Substitutions in a nanobody directed at a Halobaculum universal stress protein

The target, a universal stress protein from Halobaculum, is represented by this sequence: MSDVLLGTVVVPVASPDDARVTATALDEYVDDIDRVTVVHVIERSGAPPEETGEEGRTGVSDEALAAFETAFDGSDVEGRRVYSTDVVDGILDVAAEVGATAVVFTPREGGRLVRYLSGDVALRLVTEAPIPVISLPRSDAEA

The starting nanobody, numbered sequentially and not by an antibody scheme, is: QVQLQESGGGLVQPGGSLRLSCAASGTDLRNGMMGWYRQAPGKERELVASILRYGTFYYAESVEGRFTISRDNVKNTLYLQMNSLKPEDTAMYYCRDDEKQSWGQGTQVTVSS

A model of the two together, with the target as the first chain:
Amino acid sequence: MSDVLLGTVVVPVASPDDARVTATALDEYVDDIDRVTVVHVIERSGAPPEETGEEGRTGVSDEALAAFETAFDGSDVEGRRVYSTDVVDGILDVAAEVGATAVVFTPREGGRLVRYLSGDVALRLVTEAPIPVISLPRSDAEA
Amino acid sequence: QVQLQESGGGLVQPGGSLRLSCAASGTDLRNGMMGWYRQAPGKERELVASILRYGTFYYAESVEGRFTISRDNVKNTLYLQMNSLKPEDTAMYYCRDDEKQSWGQGTQVTVSS
Repeated sequence: MSDVLLGTVVVPVASPDDARVTATALDEYVDDIDRVTVVHVIERSGAPPEETGEEGRTGVSDEALAAFETAFDGSDVEGRRVYSTDVVDGILDVAAEVGATAVVFTPREGGRLVRYLSGDVALRLVTEAPIPVISLPRSDAEA
Repeated sequence: QVQLQESGGGLVQPGGSLRLSCAASGTDLRNGMMGWYRQAPGKERELVASILRYGTFYYAESVEGRFTISRDNVKNTLYLQMNSLKPEDTAMYYCRDDEKQSWGQGTQVTVSS
């Protein structure tokens, strides 16, 4: 039996643009991937609001997940919207539930750790995840 | 031994609401691995909503915006608030402790005009 590092991967995305960039980067490895779960974490304390039809948060989540599903060439993709008080906990909870073999993300445009949702999110993923955490380059050619 | 007892099912009109409860004993809901599942006649049992170990909440797309899962750690009880019910929500609803793989007996929800 061969273990595949990218067999079942969890892909956190923060926005439609982030989702498109990540999907494009991940496409370079599509032949190695069996299944992708793209996840968007809505950060909040406690349970979701009782009126869950509000457009702001779920609308952005829907757009991000759809953007990934549209941009990624692989055939086995599942989108998940989840709610957590901590983005890292949300990502890792999903990874555990789906039996992920890796968490895969791209650095956000802008390059500075403090400029995207939390500079600590990537660091915490690397230090806390029980599975490999992989940062894919956005576009390589520019040296 | 884990015992899960669901209640709150019943017959309601389309557009109505129900609140399901799952009283747990022999397990501590603070561990956070609980879910609501449903099975309609002739269909496979499906996950409806869950609370994961670190408090992450998940909802199936078919119930998003209409159902809300919650828990009361003092009463050791899991809830499912179901609003805007539709005929396709008709099913037997089960509470499950996902860590212990224990099921409740189920409570019937029927949505009919």

All structures and effects described here come from computation, and none was measured by experiment.

The first variant is D28T/R53S/F57L. In the nanobody, D28 has no steady contact, R53 grazes target D93, and F57 rests on target G46, P48 and Y83 while pairing its backbone with that of Y83. The variant is predicted to destabilize the complex severely. No reliable pose emerges, and the loss cannot be assigned to any one substitution.

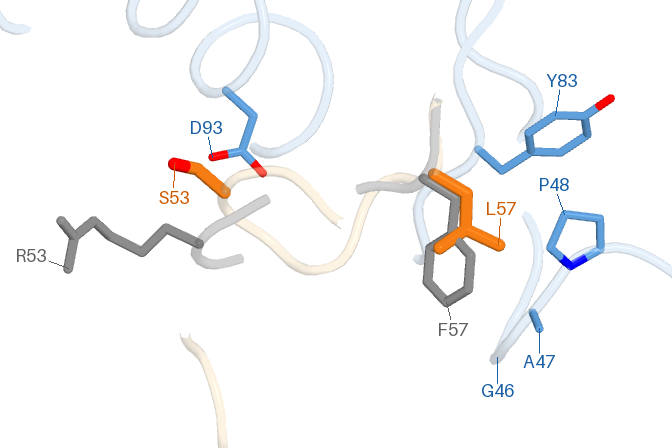
F57L and R53S, overlaid on the starting pose near target G46, P48, Y83 and D93, with old side chains gray, new ones orange and target residues blue. Dashes in these pictures mark polar contacts in a single prediction; the text counts only contacts that most of the models share.

L52T/F57W alters the same phenylalanine together with L52, a CDR2 residue lying against target D93 and E97. Binding is predicted to be greatly impaired, and the nanobody has no dependable placement. Threonine may cover too little of the target's helix, or tryptophan may be too bulky beside the paired backbones.

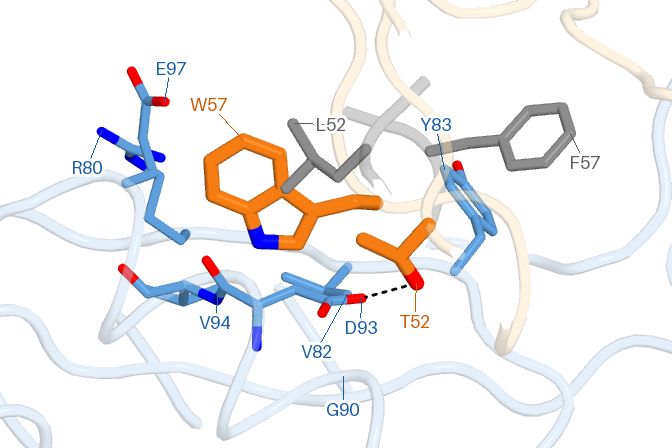
F57W and L52T near target V82, Y83, D93 and E97.

R53K/Y54R/T56N changes three CDR2 residues around target D93. Beside the lightly touching R53, Y54 contacts target D89 and D93 and hydrogen-bonds to D93 through its backbone. T56 sits against target V82, G90 and D93, also bonding to D93. The combination is expected to hurt. Its pose is uncertain, although the close surroundings of T56 suggest that asparagine could fit poorly.

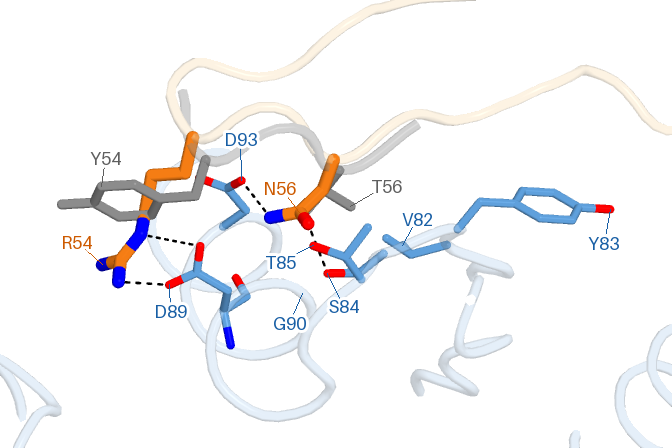
T56N and Y54R near target V82, D89, G90 and D93.

L52K on its own puts a positive charge in place of the leucine lying on target D93 and E97. A large destabilization of the complex is predicted, with no credible pose. Nearby acids apparently do not suffice to favor lysine, perhaps because this position needs a broader packing surface.

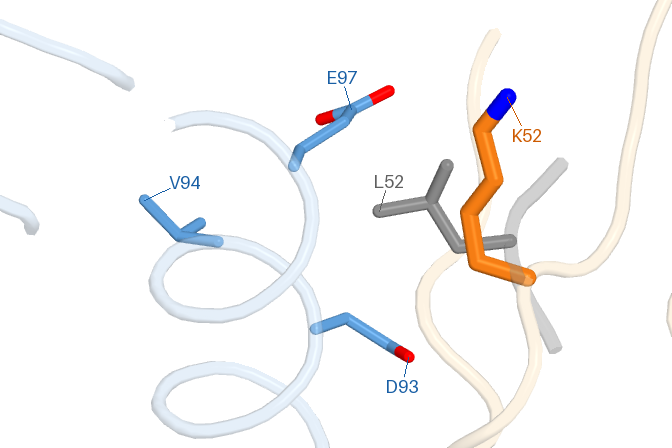
L52K beside target D93, V94 and E97.

L52H replaces that leucine, and its contacts with the two target acids, with a small polar ring. This is predicted to impair binding, though less drastically. The pose is again unresolved, and histidine may be too polar to stand in for leucine.

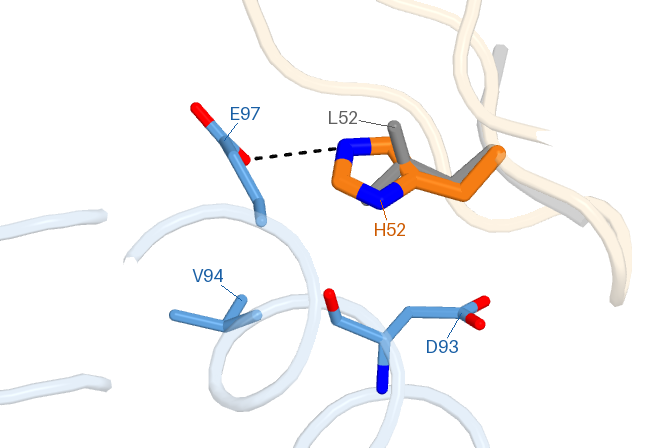
L52H beside target D93, V94 and E97.

T56S removes a methyl group from the residue nestled among target V82, G90 and D93. The substitution is predicted to stabilize the complex, and the variant becomes the working design. Serine gives up G90 but keeps V82 and the hydrogen bond to D93, and adds a backbone bond to D93. The smaller side chain may let the loop settle more closely on this aspartate.

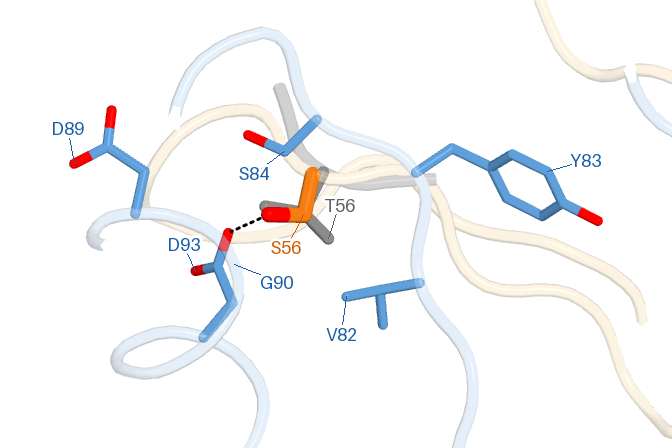
T56S among target V82, D89, G90 and D93.

L52Y/R53Y/G55F brings three aromatic rings into CDR2. In the working design, L52 lies on target D93 and E97, the R53 backbone bonds to D93, and G55 just brushes it. The variant is expected to hurt considerably. Without a trustworthy pose, crowding of the loop is only a possible explanation, and no single ring can be blamed.

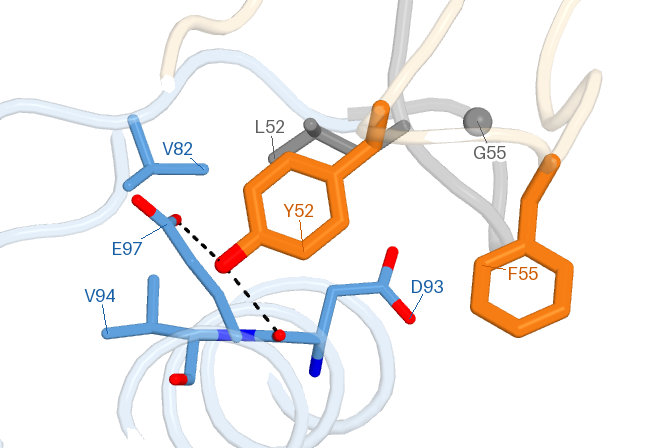
L52Y and G55F near target V82, D93, V94 and E97.

M33S/Y54R changes a CDR1 methionine with no steady contact and the tyrosine that now rests on target D89, L92 and D93. The pair is predicted to improve binding and is carried forward. R54 preserves that packing and the backbone bond to D93, and adds salt bridges to target D89 and E128, while S33 grazes target E97. The bridges probably outweigh the loss of the S56 contact with target V82 and the approach of nanobody D98 to the like-charged E97, although neither substitution is tested alone. Y54R also occurs in R53K/Y54R/T56N, so the loss there may reflect its companions.

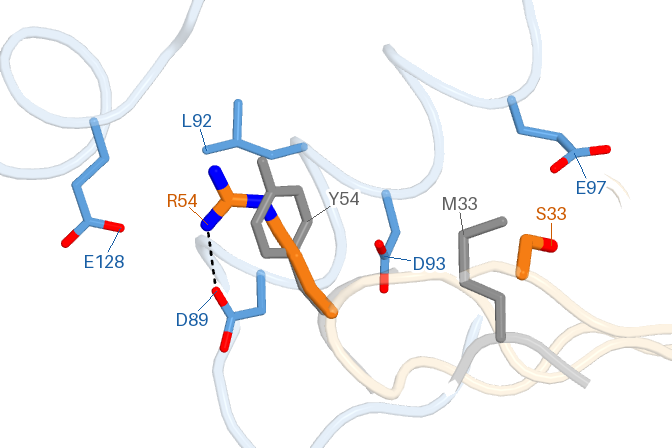
Y54R and M33S with target D89, L92, D93, E97 and E128.

G55F, now made alone, replaces a glycine whose backbone has come to hydrogen-bond with target D93. The model predicts a less stable complex. That bond disappears, and the phenylalanine only skims target Y83 and D93. The ring seems to disturb the turn without gaining useful packing.

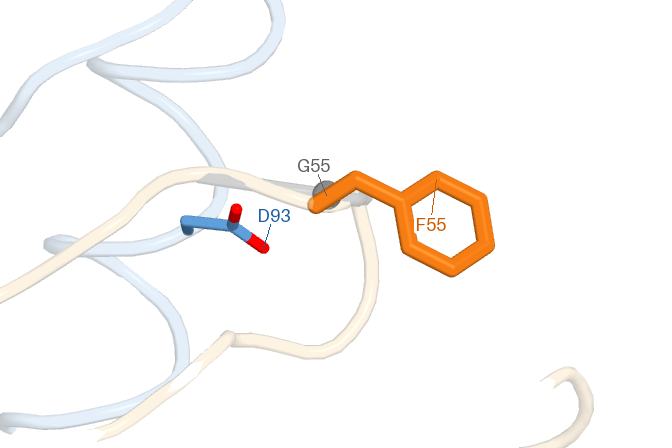
G55F beside target D93.

D28I/R54H alters a CDR1 residue with no steady contact and the arginine that bridges target D89 and E128. It is predicted to impair binding strongly. I28 makes no steady contact either. H54 still lies on D89 and D93 and bonds to D93, but both salt bridges and the contact with target L92 are gone. The backbones of nanobody R53 and G55 also release D93, and a new bond from S56 to target S84 does not compensate. Histidine, shorter and mostly neutral, probably cannot span the two acids as arginine does.

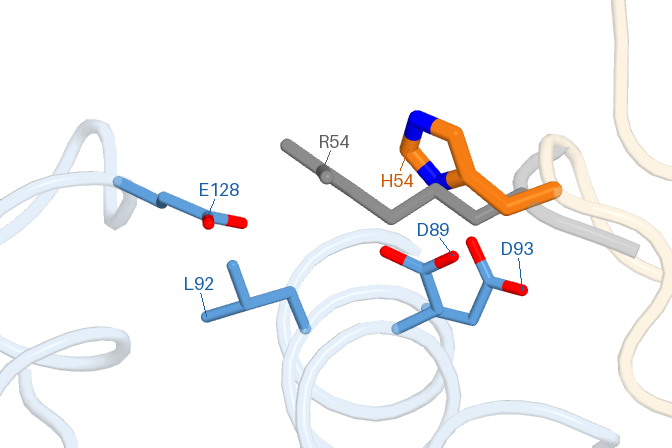
R54H with target D89, L92, D93 and E128.

R53A/G55D/S56T/F57L reworks much of CDR2. Beforehand, R53, G55 and S56 all bond to target D93, and F57 pairs its backbone with target Y83. Together the four are expected to help, and they enter the working design. A53 only grazes D93, D55 makes a backbone hydrogen bond with target R44, and L57 leans on R44 while retaining the Y83 pairing. The restored T56 packs against target V82 and G90 and keeps both bonds to D93. These gains plausibly offset two lost backbone bonds to D93 and the lost contact of nanobody Y58 with target R80, but individual shares are unknown. Leucine at 57, also present in the first variant, is thus acceptable in this setting.

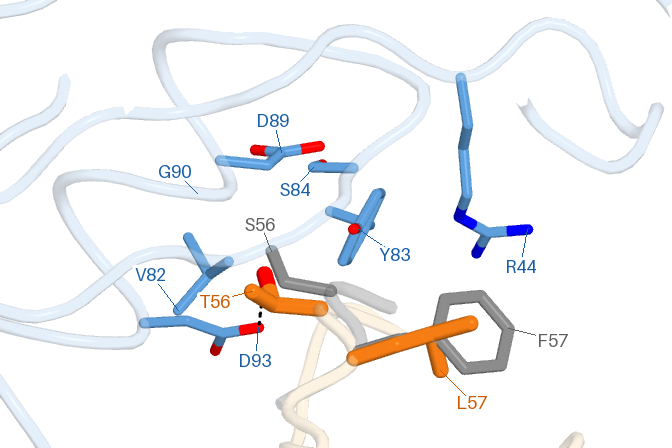
S56T and F57L near target R44, V82, Y83, G90 and D93.

In L52N/D55L/Y58N/Y59S, the outgoing L52 lies on target D93 and E97, D55 bonds with R44, Y58 brushes R81, and Y59 rests on Y83. The predicted result is a far less stable complex with no convincing pose. Exchanging a leucine and two tyrosines for small polar residues likely removes too much packing surface.

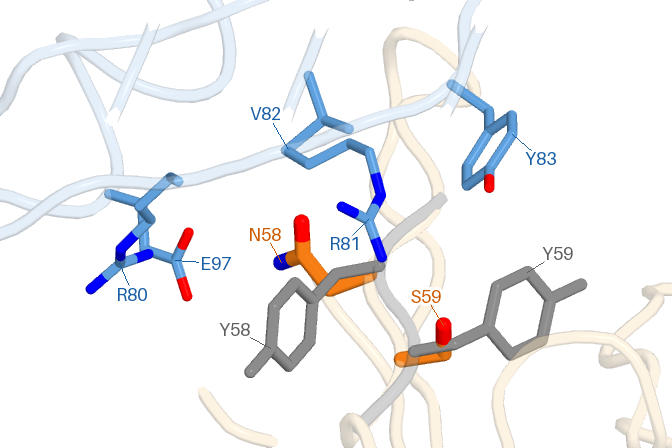
Y58N and Y59S, overlaid on the working design's pose near target R80, R81, V82 and Y83.

G32S/L52Y/E99D combines another change to the leucine on target D93 and E97 with changes at CDR1 and CDR3 positions that lack steady contacts. Binding is predicted to improve, making this the working design. Y52 keeps both contacts and hydrogen-bonds to target R80, against which nanobody Y58 packs once more. S32 stays out of steady contact, while D99 comes near the like-charged E97. Tyrosine is the likeliest contributor, offering a broad ring and a far-reaching hydroxyl, but it is not isolated here. Its presence in L52Y/R53Y/G55F suggests that its value depends on its neighbors.

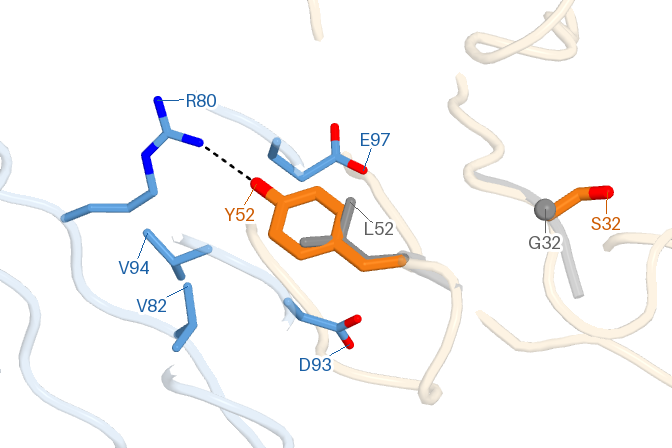
L52Y and G32S near target R80, V82, D93 and E97.

Y52N/R54G/T56A/Y59S shortens four contact residues. Y52 reaches target R80, R54 bridges D89 and E128, T56 bonds to D93, and Y59 lies on Y83. This is expected to hurt badly, and no reliable pose remains. The simultaneous removal of so many interacting groups is the probable cause.

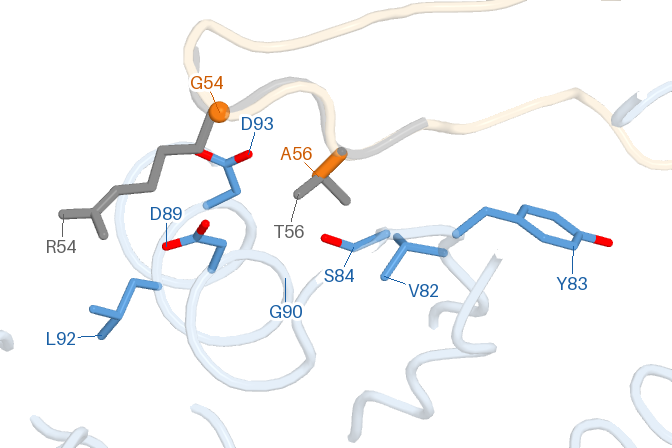
T56A and R54G, overlaid on the working design's pose near target V82, D89, G90, L92 and D93.

R54S/T56L/L57V replaces the bridging arginine, the threonine beside target G90 and D93, and the leucine on target R44. A marked impairment of binding is predicted, with the placement left in doubt. Serine cannot supply salt bridges, and leucine at 56 is larger and has no hydroxyl, so either could be responsible. The part played by valine is unknown.

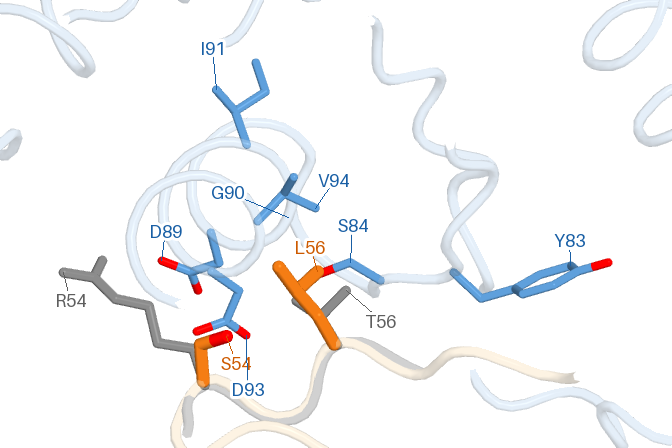
T56L and R54S, overlaid on the working design's pose near target D89, G90, D93 and V94.

T56K changes only the threonine that fits against target V82 and G90 and bonds twice to D93. It is predicted to destabilize the complex sharply and yields no dependable pose. Lysine could in principle pair with D93, but the space over the glycine is probably too shallow for it.

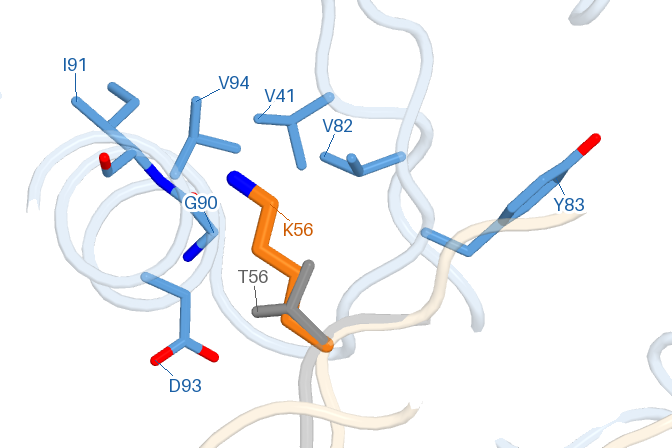
T56K, overlaid on the working design's pose among target V82, G90, D93 and V94.

S33I/Y52V replaces the serine that now hydrogen-bonds to target E97 and the tyrosine that bonds to target R80 while covering D93 and E97. Binding is predicted to suffer greatly, and the pose is undetermined. Neither new side chain can form those hydrogen bonds, and valine covers less surface, which together may explain the loss.

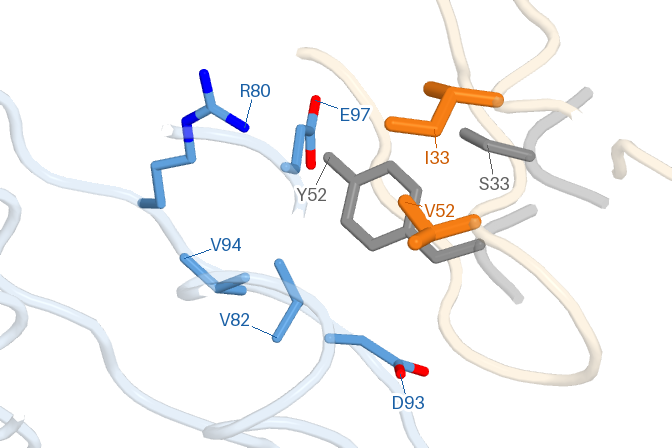
Y52V and S33I near target R80, D93, V94 and E97.

The best design overall is therefore the one reached with G32S/L52Y/E99D. Relative to the start it carries G32S/M33S/L52Y/R53A/Y54R/G55D/F57L/E99D, with threonine restored at 56. It is predicted to bind far better, and its interface is modelled with confidence.

Its sequence is: QVQLQESGGGLVQPGGSLRLSCAASGTDLRNSSMGWYRQAPGKERELVASIYARDTLYYAESVEGRFTISRDNVKNTLYLQMNSLKPEDTAMYYCRDDDKQSWGQGTQVTVSS

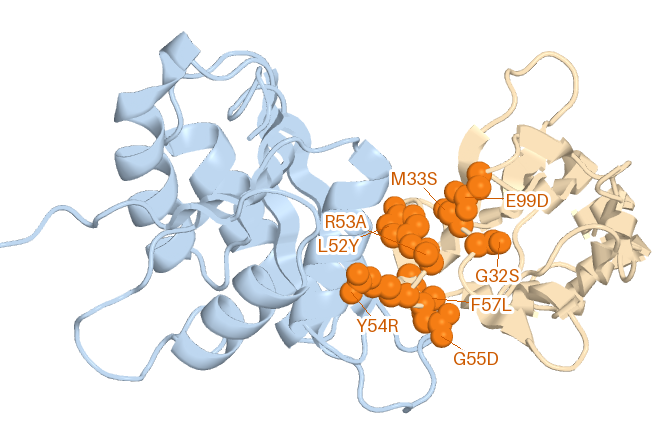
The whole final complex, with the target pale blue, the nanobody pale orange and side chains that differ from the start as orange spheres.

The predictions favor a binder whose CDR2 lies across the target's acidic helix around D93 and the neighboring strand from R80 to S84. At nanobody position 54 they favor arginine, long and charged enough to reach target D89 and E128. Position 56 suits a small hydroxyl-bearing residue, threonine or serine, bonded to D93. Position 52 suits a substantial, largely nonpolar side chain, either leucine or, in the final setting, a tyrosine that reaches target R80. Phenylalanine or leucine at 57 preserves the backbone pairing with target Y83. Supporting contacts, none tested singly, come from nanobody S33 to target E97, D55 to R44, Y58 to R80 and V82, Y59 to Y83, and framework E64 to R81 and Y83.

The predictions disfavor lysine at 52 or 56, histidine at 52 and phenylalanine at 55, each on the evidence of a single substitution. Combined variants also argue against giving up the arginine at 54 or shrinking the side chains at 52, 58 and 59. On this acidic surface, positive charge appears useful only where the side chain has the room and reach to meet its partners.